Modelled effects of mutations in a VHH directed at an IS110 family transposase

The target was an IS110 family transposase from Flavobacteriaceae, one of the enzymes that move insertion sequences within genomes; the chain used may be a single domain of it. The binder was a nanobody (VHH) of 118 residues. Both chains were numbered sequentially from their first residue.

Target sequence: MKNYQEVIGIDVSKNKLDAYGHNRGFHREFSNDVAGYKALLKWAKVKGQRVFFCFENTGHYSLKLAMYLASKKQVYVQENPVVIKRSSGVIRERNDVIDAIMIARYGWLHREELSPSELKDNELLEVGRLLALRDQLVRNRTGLKSTLSELKKLLSSSSTDTCCKTLVI

Starting binder sequence: QVQLQESGGGLVQAGGSLRLSCAASGTISRIIYSGWYRQAPGKEREFVATILIGINPDYADSVKGRFTISRDNAKNTVYLQMNSLKPEDTAVYYCAVVDPDSPGGPYWGQGTQVTVSS

Structure prediction before any mutation:
């Protein structure tokens, strides 16, 4: 990463991103969704400068950001939170702004040693889609079971005689 | 509210020295991150030096060995000692601080001009 003039450190939470440009010293909040990612890229761009993004791997909250950055051909580094914490020493006072600053600092200090992250092949995307589908099917199954249970009550109480006549003939 | 006032800028000949000060006032509980940034005409603001409590200072490559950042917690003041100044150091120098107990941030000063003549 040594040919980059800026690193954007990003503290990723469920609903928001706190972004900090190490060399420019600017901080800004964005939503953790596509609209926020679009605004982040617009804010991060400076004519004539190459920038990369640095953030912790925090599971599914950071996966959407990584997928968006990859889709826009942006260079980013995801790092283990433990590694970033070791590089910063012991800091007792933390907030989202300080976290973004520390992530940007980590990315800048180690820029000659860091390599761009890549999405693991499409397996993560497929697993995420399958899990979402499974959740939808489980919810639908629960609804169908409830509907079927109600129908069985109706059929056993009111339609038994009618059903028997229809099936015999 | 945090208010920052930079001082110590001015005109100096190449090879000279200046000491910048950044006094923080207002509703401050503590300052855990402080930094100096500079902006030359027509350029983007750039990092010069930062200091985080408990960690050695960080410096931009262009100033390493010539500039020293320090702080006085009793006075809530951050300093930048600039030695062996070069014409390319000419810029407006800005101080920035983060107080973890204040919303938003970093807080920025108005800047102080440093001009290094050849």
């Amino acid at each position: 990463m040594k040919n980059y003039q800026e690193v954007i450190g990003i503290d990723v939470s469920k609903n928001k991103l706190d972004a900090y440009g190490h060399n420019r010293g600017f901080h800004r909040e964005f939503s953790n969704d596509v609209a926020g990612y679009k605004a982040l890229l617009k804010w991060a761009k400076v004519k004539g400068q190459r920038v990369f993004f640095c953030f912790e791997n925090t599971g599914h909250y950071s996966l959407k950001l990584a997928m968006y950055l990859a889709s826009k051909k942006q260079v980013y580094v995801q790092e283990n939170p433990v590694v970033i914490k070791r590089s910063s020493g012991v800091i007792r006072e933390r907030n989202d702004v300080i976290d973004a600053i520390m992530i940007a600092r980590y990315g800048w200090l180690h820029r000659e040693e860091l390599s761009p992250s890549e999405l693991k092949d499409n397996e993560l995307l497929e697993v995420g889609r399958l899990l979402a589908l499974r959740d939808q099917l489980v919810r639908n199954r629960t609804g169908l079971k409830s509907t079927l249970s109600e129908l069985k009550k109706l059929l056993s109480s009111s339609s038994t005689d009618t059903c028997c006549k229809t099936l015999v003939i | 509210q945090v208010q920052l006032q930079e001082s110590g800028g001015g005109l100096v000949q190449a090879g000279g020295s200046l000491r910048l000060s950044c006094a923080a006032s207002g509703t401050i509980s503590r300052i855990i991150y402080s930094g100096w940034y500079r902006q030359a005409p027509g350029k983007e603001r750039e990092f010069v030096a930062t200091i985080l409590i408990g960690i050695n200072p960080d410096y931009a490559d262009s100033v390493k060995g010539r500039f020293t950042i320090s702080r006085d917690n009793a006075k809530n003041t951050v300093y930048l000692q600039m030695n062996s100044l070069k014409p390319e150091d000419t810029a407006v120098y800005y101080c920035a601080v983060v107080d973890p107990d204040s919303p938003g941030g970093p807080y920025w000063g108005q800047g102080t001009q440093v001009t290094v003549s050849s």

The site on the target combined a strand region (Y20, G25, F26, H27) and its loop (H22, N23, R24) with a loop carrying I91, E93 and N95 and with helical residues including V97, I98, I101, M102, R105, W108, L109 and R111. It therefore offered greasy surface, several arginines and one prominent acid, E93. Structures and binding changes alike came from a structure prediction model, and nothing was measured in the lab.

In the starting model, binder CDR1 placed R30 in a salt bridge with E93, I32 against I98 and Y33 against I101. In CDR2, L52 lay on I91 and M102, I55 on S88, and D58 paired with R105. In CDR3, V98 covered I98, while P100 met E93 and its backbone hydrogen-bonded to N95. Framework residues Y37, E44, R45, F47 and W108 lined the strand region. Each round mutated the best sequence so far, the parent sequence, which was replaced only by a variant predicted to bind better.

In round 1, modeling suggested that, upon L52V/I55V/G104D, the binder lost much of its affinity for the target. L52 and I55 had supplied CDR2 contacts with I91, M102 and S88, whereas G104, in CDR3, only grazed V97. The variant had no reliably modelled pose, so its contacts could not be read and the three mutations could not be separated. Shortening L52 may have cost greasy contact.

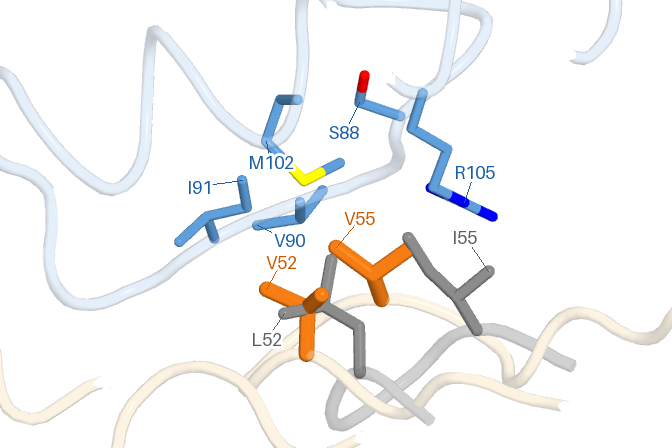
Close-up of L52V and I55V near target residues S88, V90, I91, M102 and R105, with the old side chains gray, the new ones orange and the target's residues blue. The close-ups each come from a single predicted structure, whose polar contacts are dashed; only those that persist from model to model count as bonds in the text.

In round 2, the L52S/D58N/G105R variant was expected to associate far less readily than the parent sequence. L52 had covered I91 and M102, D58 had paired with R105, and the backbone of G105, in CDR3, had hydrogen-bonded to H27. Again no dependable pose emerged. Losing the negative charge opposite R105 may have contributed, but the mutations were not tested apart.

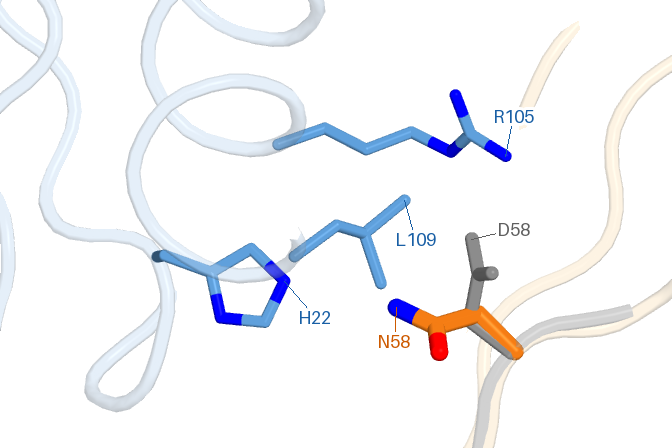
Close-up of D58N, laid onto the earlier design's pose, with target residues H22, R105 and L109.

In round 3, with G104Y applied, binding to the target was presumably much reduced. G104 had made only slight contact with V97, and the model could not place the variant with confidence. A bulky aromatic ring was probably hard to accommodate at this CDR3 position.

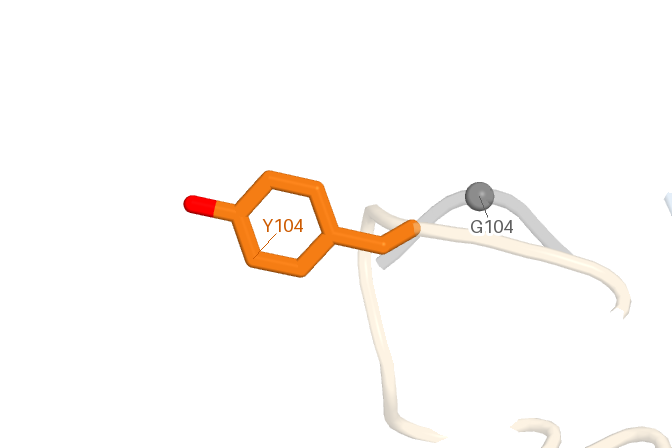
Close-up of G104Y, laid onto the earlier design's pose, with no target residue close enough to be drawn.

In round 4, as a result of P100R, predicted affinity toward the target was gained. P100 had touched E93 and hydrogen-bonded to N95 through its backbone. R100 kept both contacts and added a salt bridge with E93, a likely benefit of placing a positive charge beside an acid. Contacts from R45 to R24 and from P106 to Y20 disappeared. R100 was carried forward.

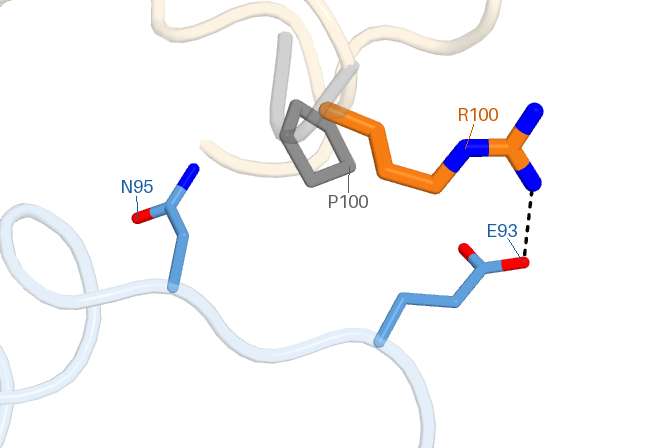
Close-up of P100R with target residues E93 and N95.

In round 5, modeling suggested that, upon Y33K, the binder lost much of its affinity for the target. In the parent sequence, Y33 of CDR1 lay against I101 and hydrogen-bonded to Y20. The variant's pose was too uncertain to show what K33 did. A flexible, charged chain was probably a poor substitute for an aromatic ring beside I101.

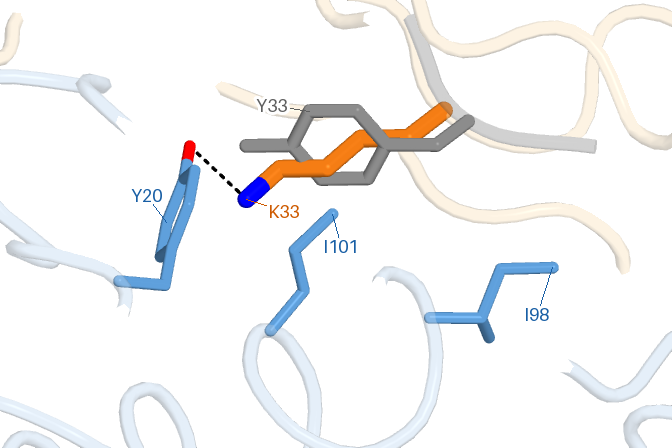
Close-up of Y33K with target residues Y20, I98 and I101.

In round 6, the R100L variant was expected to associate less readily than the parent sequence. L100 still touched E93, reached R94 and kept the backbone hydrogen bond to N95, but the salt bridge with E93 was gone. Leucine cannot offer the charge that arginine brought to this acid, which may explain the loss even though R45 and V98 gained contacts elsewhere.

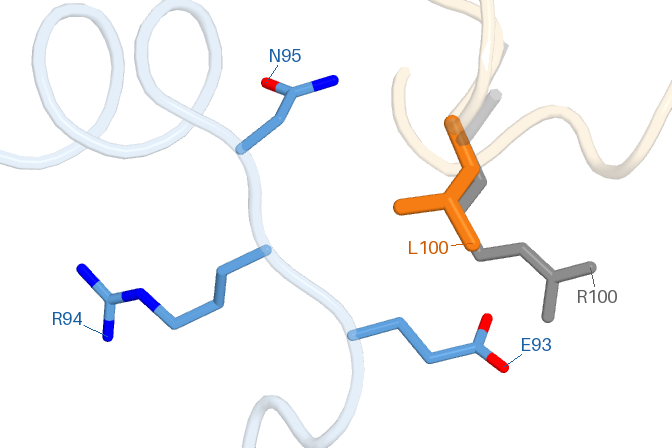
Close-up of R100L with target residues E93, R94 and N95.

In round 7, with D58V applied, binding to the target was presumably enhanced. D58, in CDR2, had paired with R105; V58 gave up that salt bridge and rested on both R105 and L109, while F47 gained contact with W108. A compact greasy side chain probably suited L109 better than a charged one. V58 was carried forward.

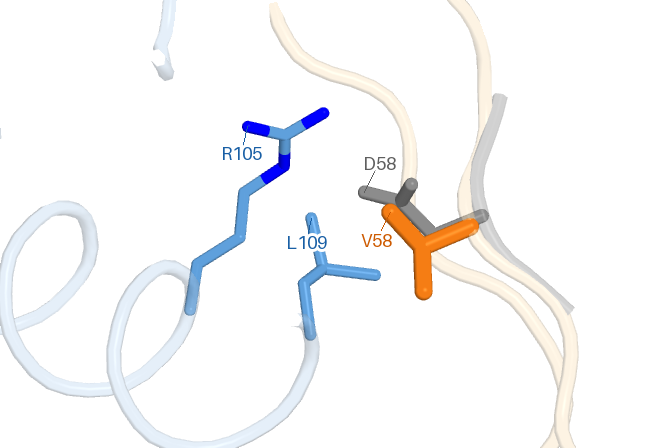
Close-up of D58V with target residues R105 and L109.

In round 8, as a result of I55G/R100P/P103R, predicted affinity toward the target was gained. I55 had lain on I91 and M102, and G55 had no steady contact. R100, which by now touched E93 without a listed salt bridge, reverted to proline, whose backbone hydrogen-bonded to N95. In CDR3, P103 had been idle, and R103 grazed H27 and V97. Nearby, L52 gained S88 and R105, and Y33 gained M102 but lost its hydrogen bond to Y20. The smaller G55 may have let CDR2 settle differently, though the mutations were not separated. All three were carried forward.

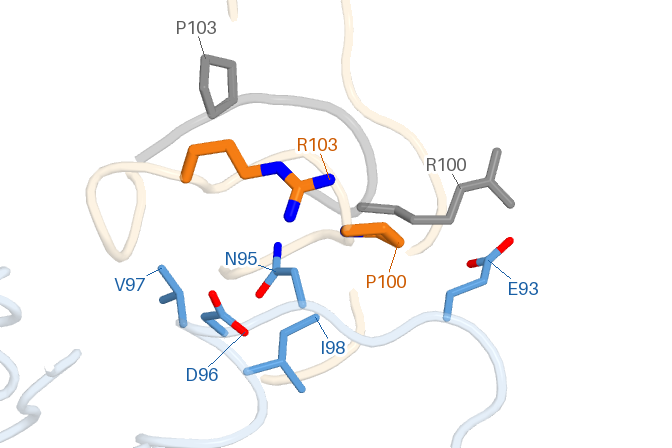
Close-up of R100P and P103R with target residues E93, N95, D96, V97 and I98.

In round 9, modeling suggested that, upon R103Q, the binder retained its affinity for the target. R103 had only skimmed H27 and V97; Q103 did the same and also reached N95. The positive charge at this CDR3 position was apparently not essential.

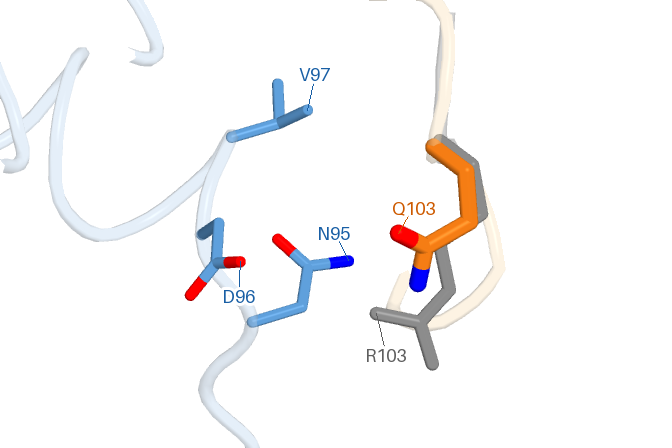
Close-up of R103Q with target residues N95, D96 and V97.

In round 10, the V58Y variant was expected to associate far less readily than the parent sequence. V58 had rested on L109; Y58 covered both W108 and L109, yet F47 lost a backbone hydrogen bond to N23. The added contact did not translate into a predicted gain, perhaps because tyrosine was too large for this spot.

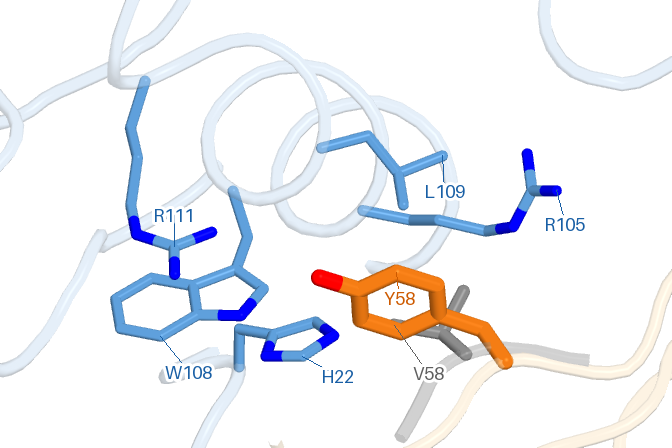
Close-up of V58Y with target residues H22, R105, W108, L109 and R111.

In round 11, with Y33F applied, binding to the target was presumably maintained. Y33 had lain against I101 and M102; F33 kept I101 and exchanged M102 for Y20. Contacts around it were reshuffled, with L52 leaving S88 and V58 regaining R105. Phenylalanine preserves the aromatic ring, so the hydroxyl was probably dispensable.

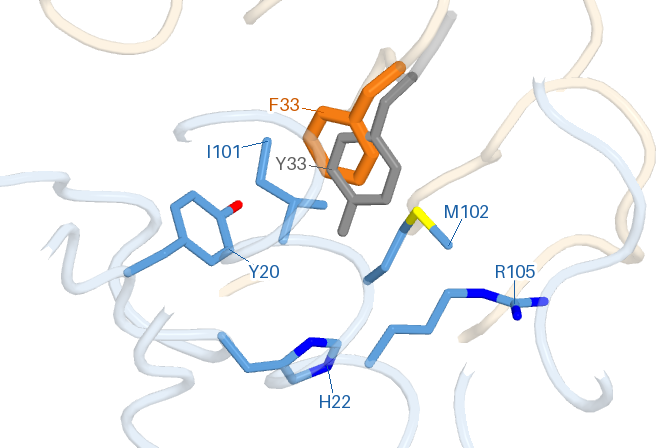
Close-up of Y33F with target residues Y20, H22, I101, M102 and R105.

In round 12, as a result of Y33R/T50D/D99Q, predicted affinity toward the target was lost. R33 hydrogen-bonded to Y20 and still touched I101, but it sat near the like-charged R105. In CDR2, T50 had merely brushed H22, whereas D50 formed a salt bridge with R105. In CDR3, residue 99 kept its light contact with N95 and I98. Replacing the aromatic Y33 with a charged chain may have outweighed the new salt bridge, but the combination leaves this unproven.

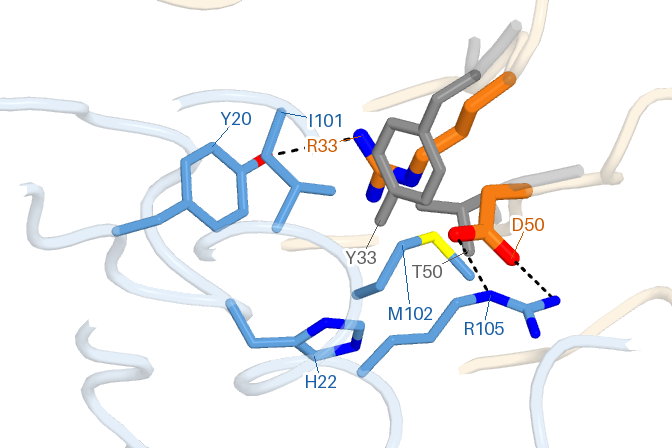
Close-up of Y33R and T50D with target residues Y20, H22, I101, M102 and R105.

In round 13, modeling suggested that, upon G104N, the binder retained its affinity for the target. G104 had lightly touched H27, and N104 did likewise. This modest polar side chain was apparently tolerated without adding anything useful.

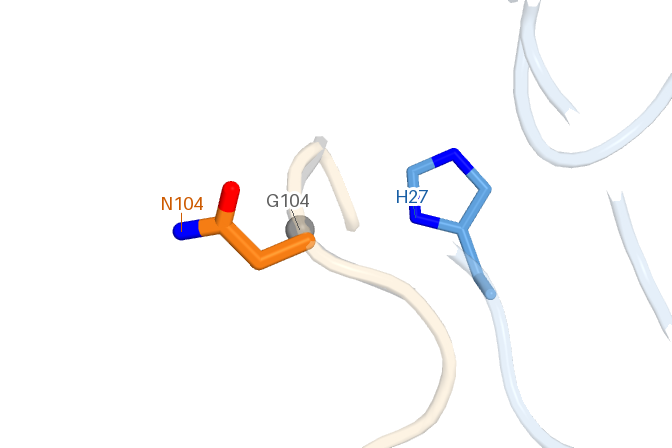
Close-up of G104N with target residue H27.

In round 14, the Y33D variant was expected to associate far less readily than the parent sequence. Where Y33 had covered I101 and M102, D33 only grazed I101, although V58 gained contact with R105. A short, charged side chain probably could not replace the ring's greasy contact.

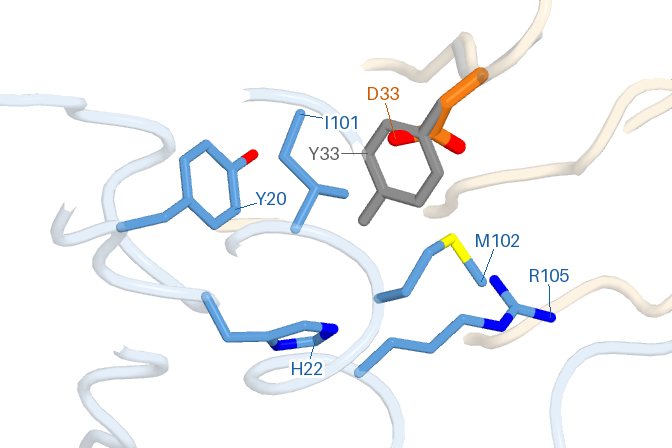
Close-up of Y33D with target residues Y20, H22, I101, M102 and R105.

In round 15, with G104Q applied, binding to the target was presumably maintained. Q104 brushed H27, as G104 had, and also V97, while F47 lost a backbone hydrogen bond to N23. The longer polar chain was apparently tolerated at this lightly used position.

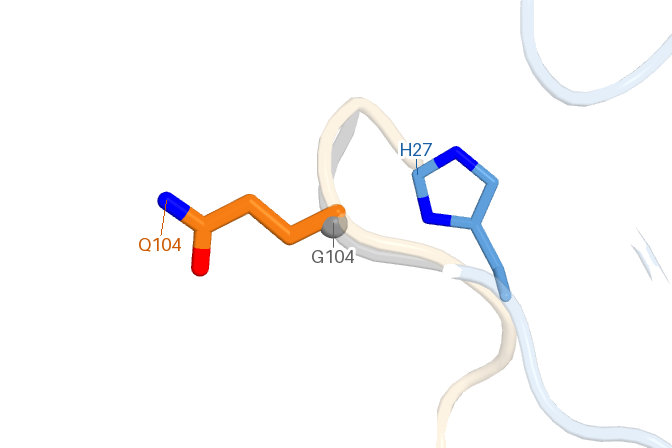
Close-up of G104Q with target residue H27.

In round 16, as a result of R30V/G104K/G105D, much of the predicted affinity toward the target was lost. R30 had paired with E93, and V30 had no steady contact. K104 formed a salt bridge with E29 and covered V97, but lay near the like-charged K16; D105 hydrogen-bonded to H27. Loss of the R30 charge pair may have contributed, though no single mutation could be blamed.

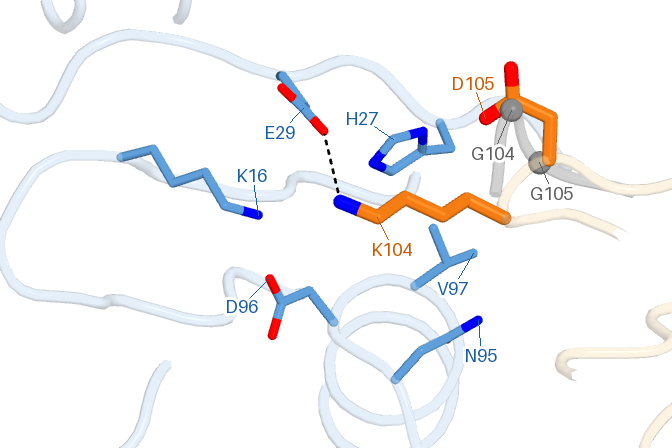
Close-up of G104K and G105D, with the old binder laid onto the new pose, and target residues K16, H27, E29, N95, D96 and V97.

In round 17, modeling suggested that, upon V98W/S102Q/R103K, the binder lost much of its affinity for the target. V98 had covered I98 and I101; W98 kept I101 but swapped I98 for Y20, and P106 lost Y20. Q102 still brushed N95 but no longer V97, and K103 lost its slight contacts. The much larger tryptophan may have disturbed CDR3, but the mutations came together.

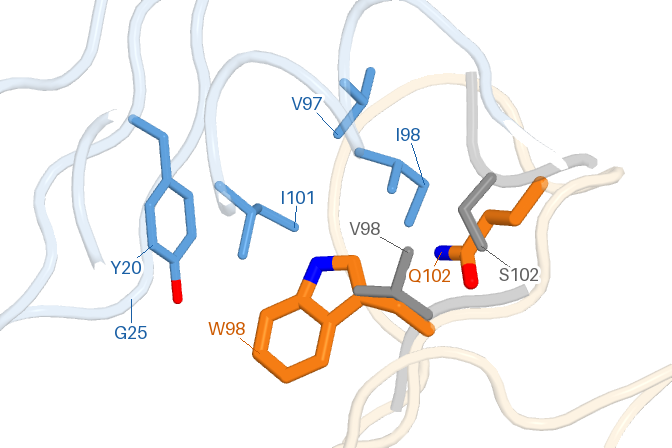
Close-up of V98W and S102Q with target residues Y20, G25, V97, I98 and I101.

In round 18, the Y33N variant was expected to associate far less readily than the parent sequence. N33 only skimmed I101 and R105, in place of Y33's fuller contact with I101 and M102. L52 also left S88, and V98 left I98. A small polar side chain probably offered too little greasy surface here.

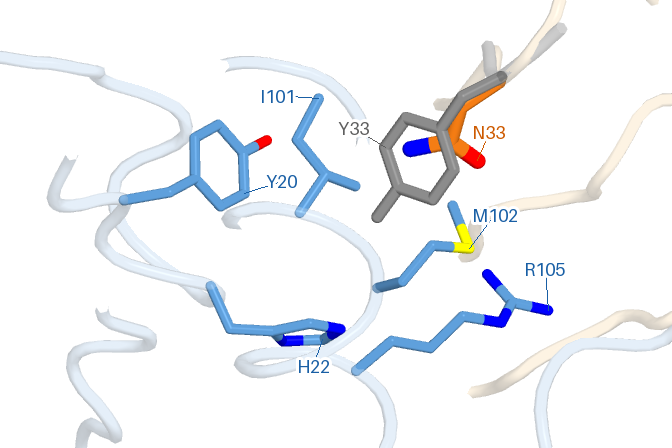
Close-up of Y33N with target residues Y20, H22, I101, M102 and R105.

The best sequence overall was the one from round 8, which differed from the start by I55G/D58V/P103R, with P100 restored. Its predicted gain over the start was large, and its interface was modelled with confidence.

Final binder sequence: QVQLQESGGGLVQAGGSLRLSCAASGTISRIIYSGWYRQAPGKEREFVATILIGGNPVYADSVKGRFTISRDNAKNTVYLQMNSLKPEDTAVYYCAVVDPDSRGGPYWGQGTQVTVSS

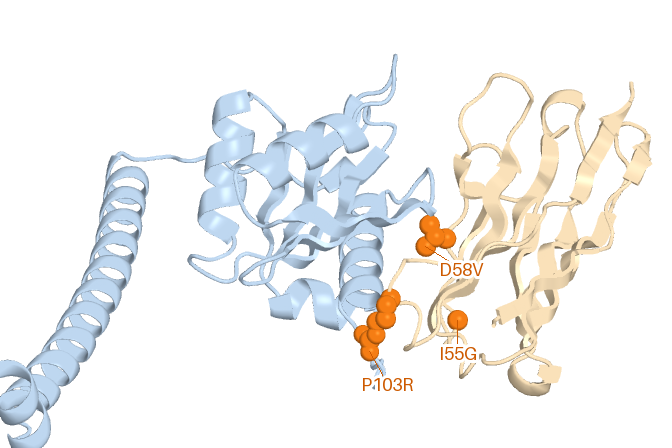
The whole final complex, with the target pale blue, the binder pale orange, and the side chains that differ from the start shown as orange spheres.

Taken together, the predictions favored an aromatic side chain at Y33, facing I101. Phenylalanine served as well as tyrosine, whereas lysine, aspartate and asparagine were each strongly disfavored, and arginine fared worse within a combination. At position 58, beside L109, they favored compact, greasy valine over both aspartate and the larger tyrosine.

Next to E93, the predictions favored keeping R30, although its replacement was tested only alongside other mutations. At position 100, arginine improved on proline in the starting sequence and leucine was worse than arginine, yet proline returned within a successful combination, so the better choice in the final sequence remains open. L52 and V98 supplied greasy contacts, and every combination that replaced either was predicted to be much weaker, without showing which mutation was responsible.

Position 104 tolerated asparagine and glutamine but not tyrosine, which argues against aromatic bulk there; aspartate and lysine failed only in combinations. Position 103 accepted arginine or glutamine equally, so it is a poor place to seek gains. Glycine at 55 and at 105 remains a sensible default, though neither was tested alone. For this target, the predictions favor a binder with an aromatic residue over I101, compact greasy side chains near L109 and I98, and positive charge near E93, while avoiding polar replacements at Y33 and oversized ones at 58 and 104.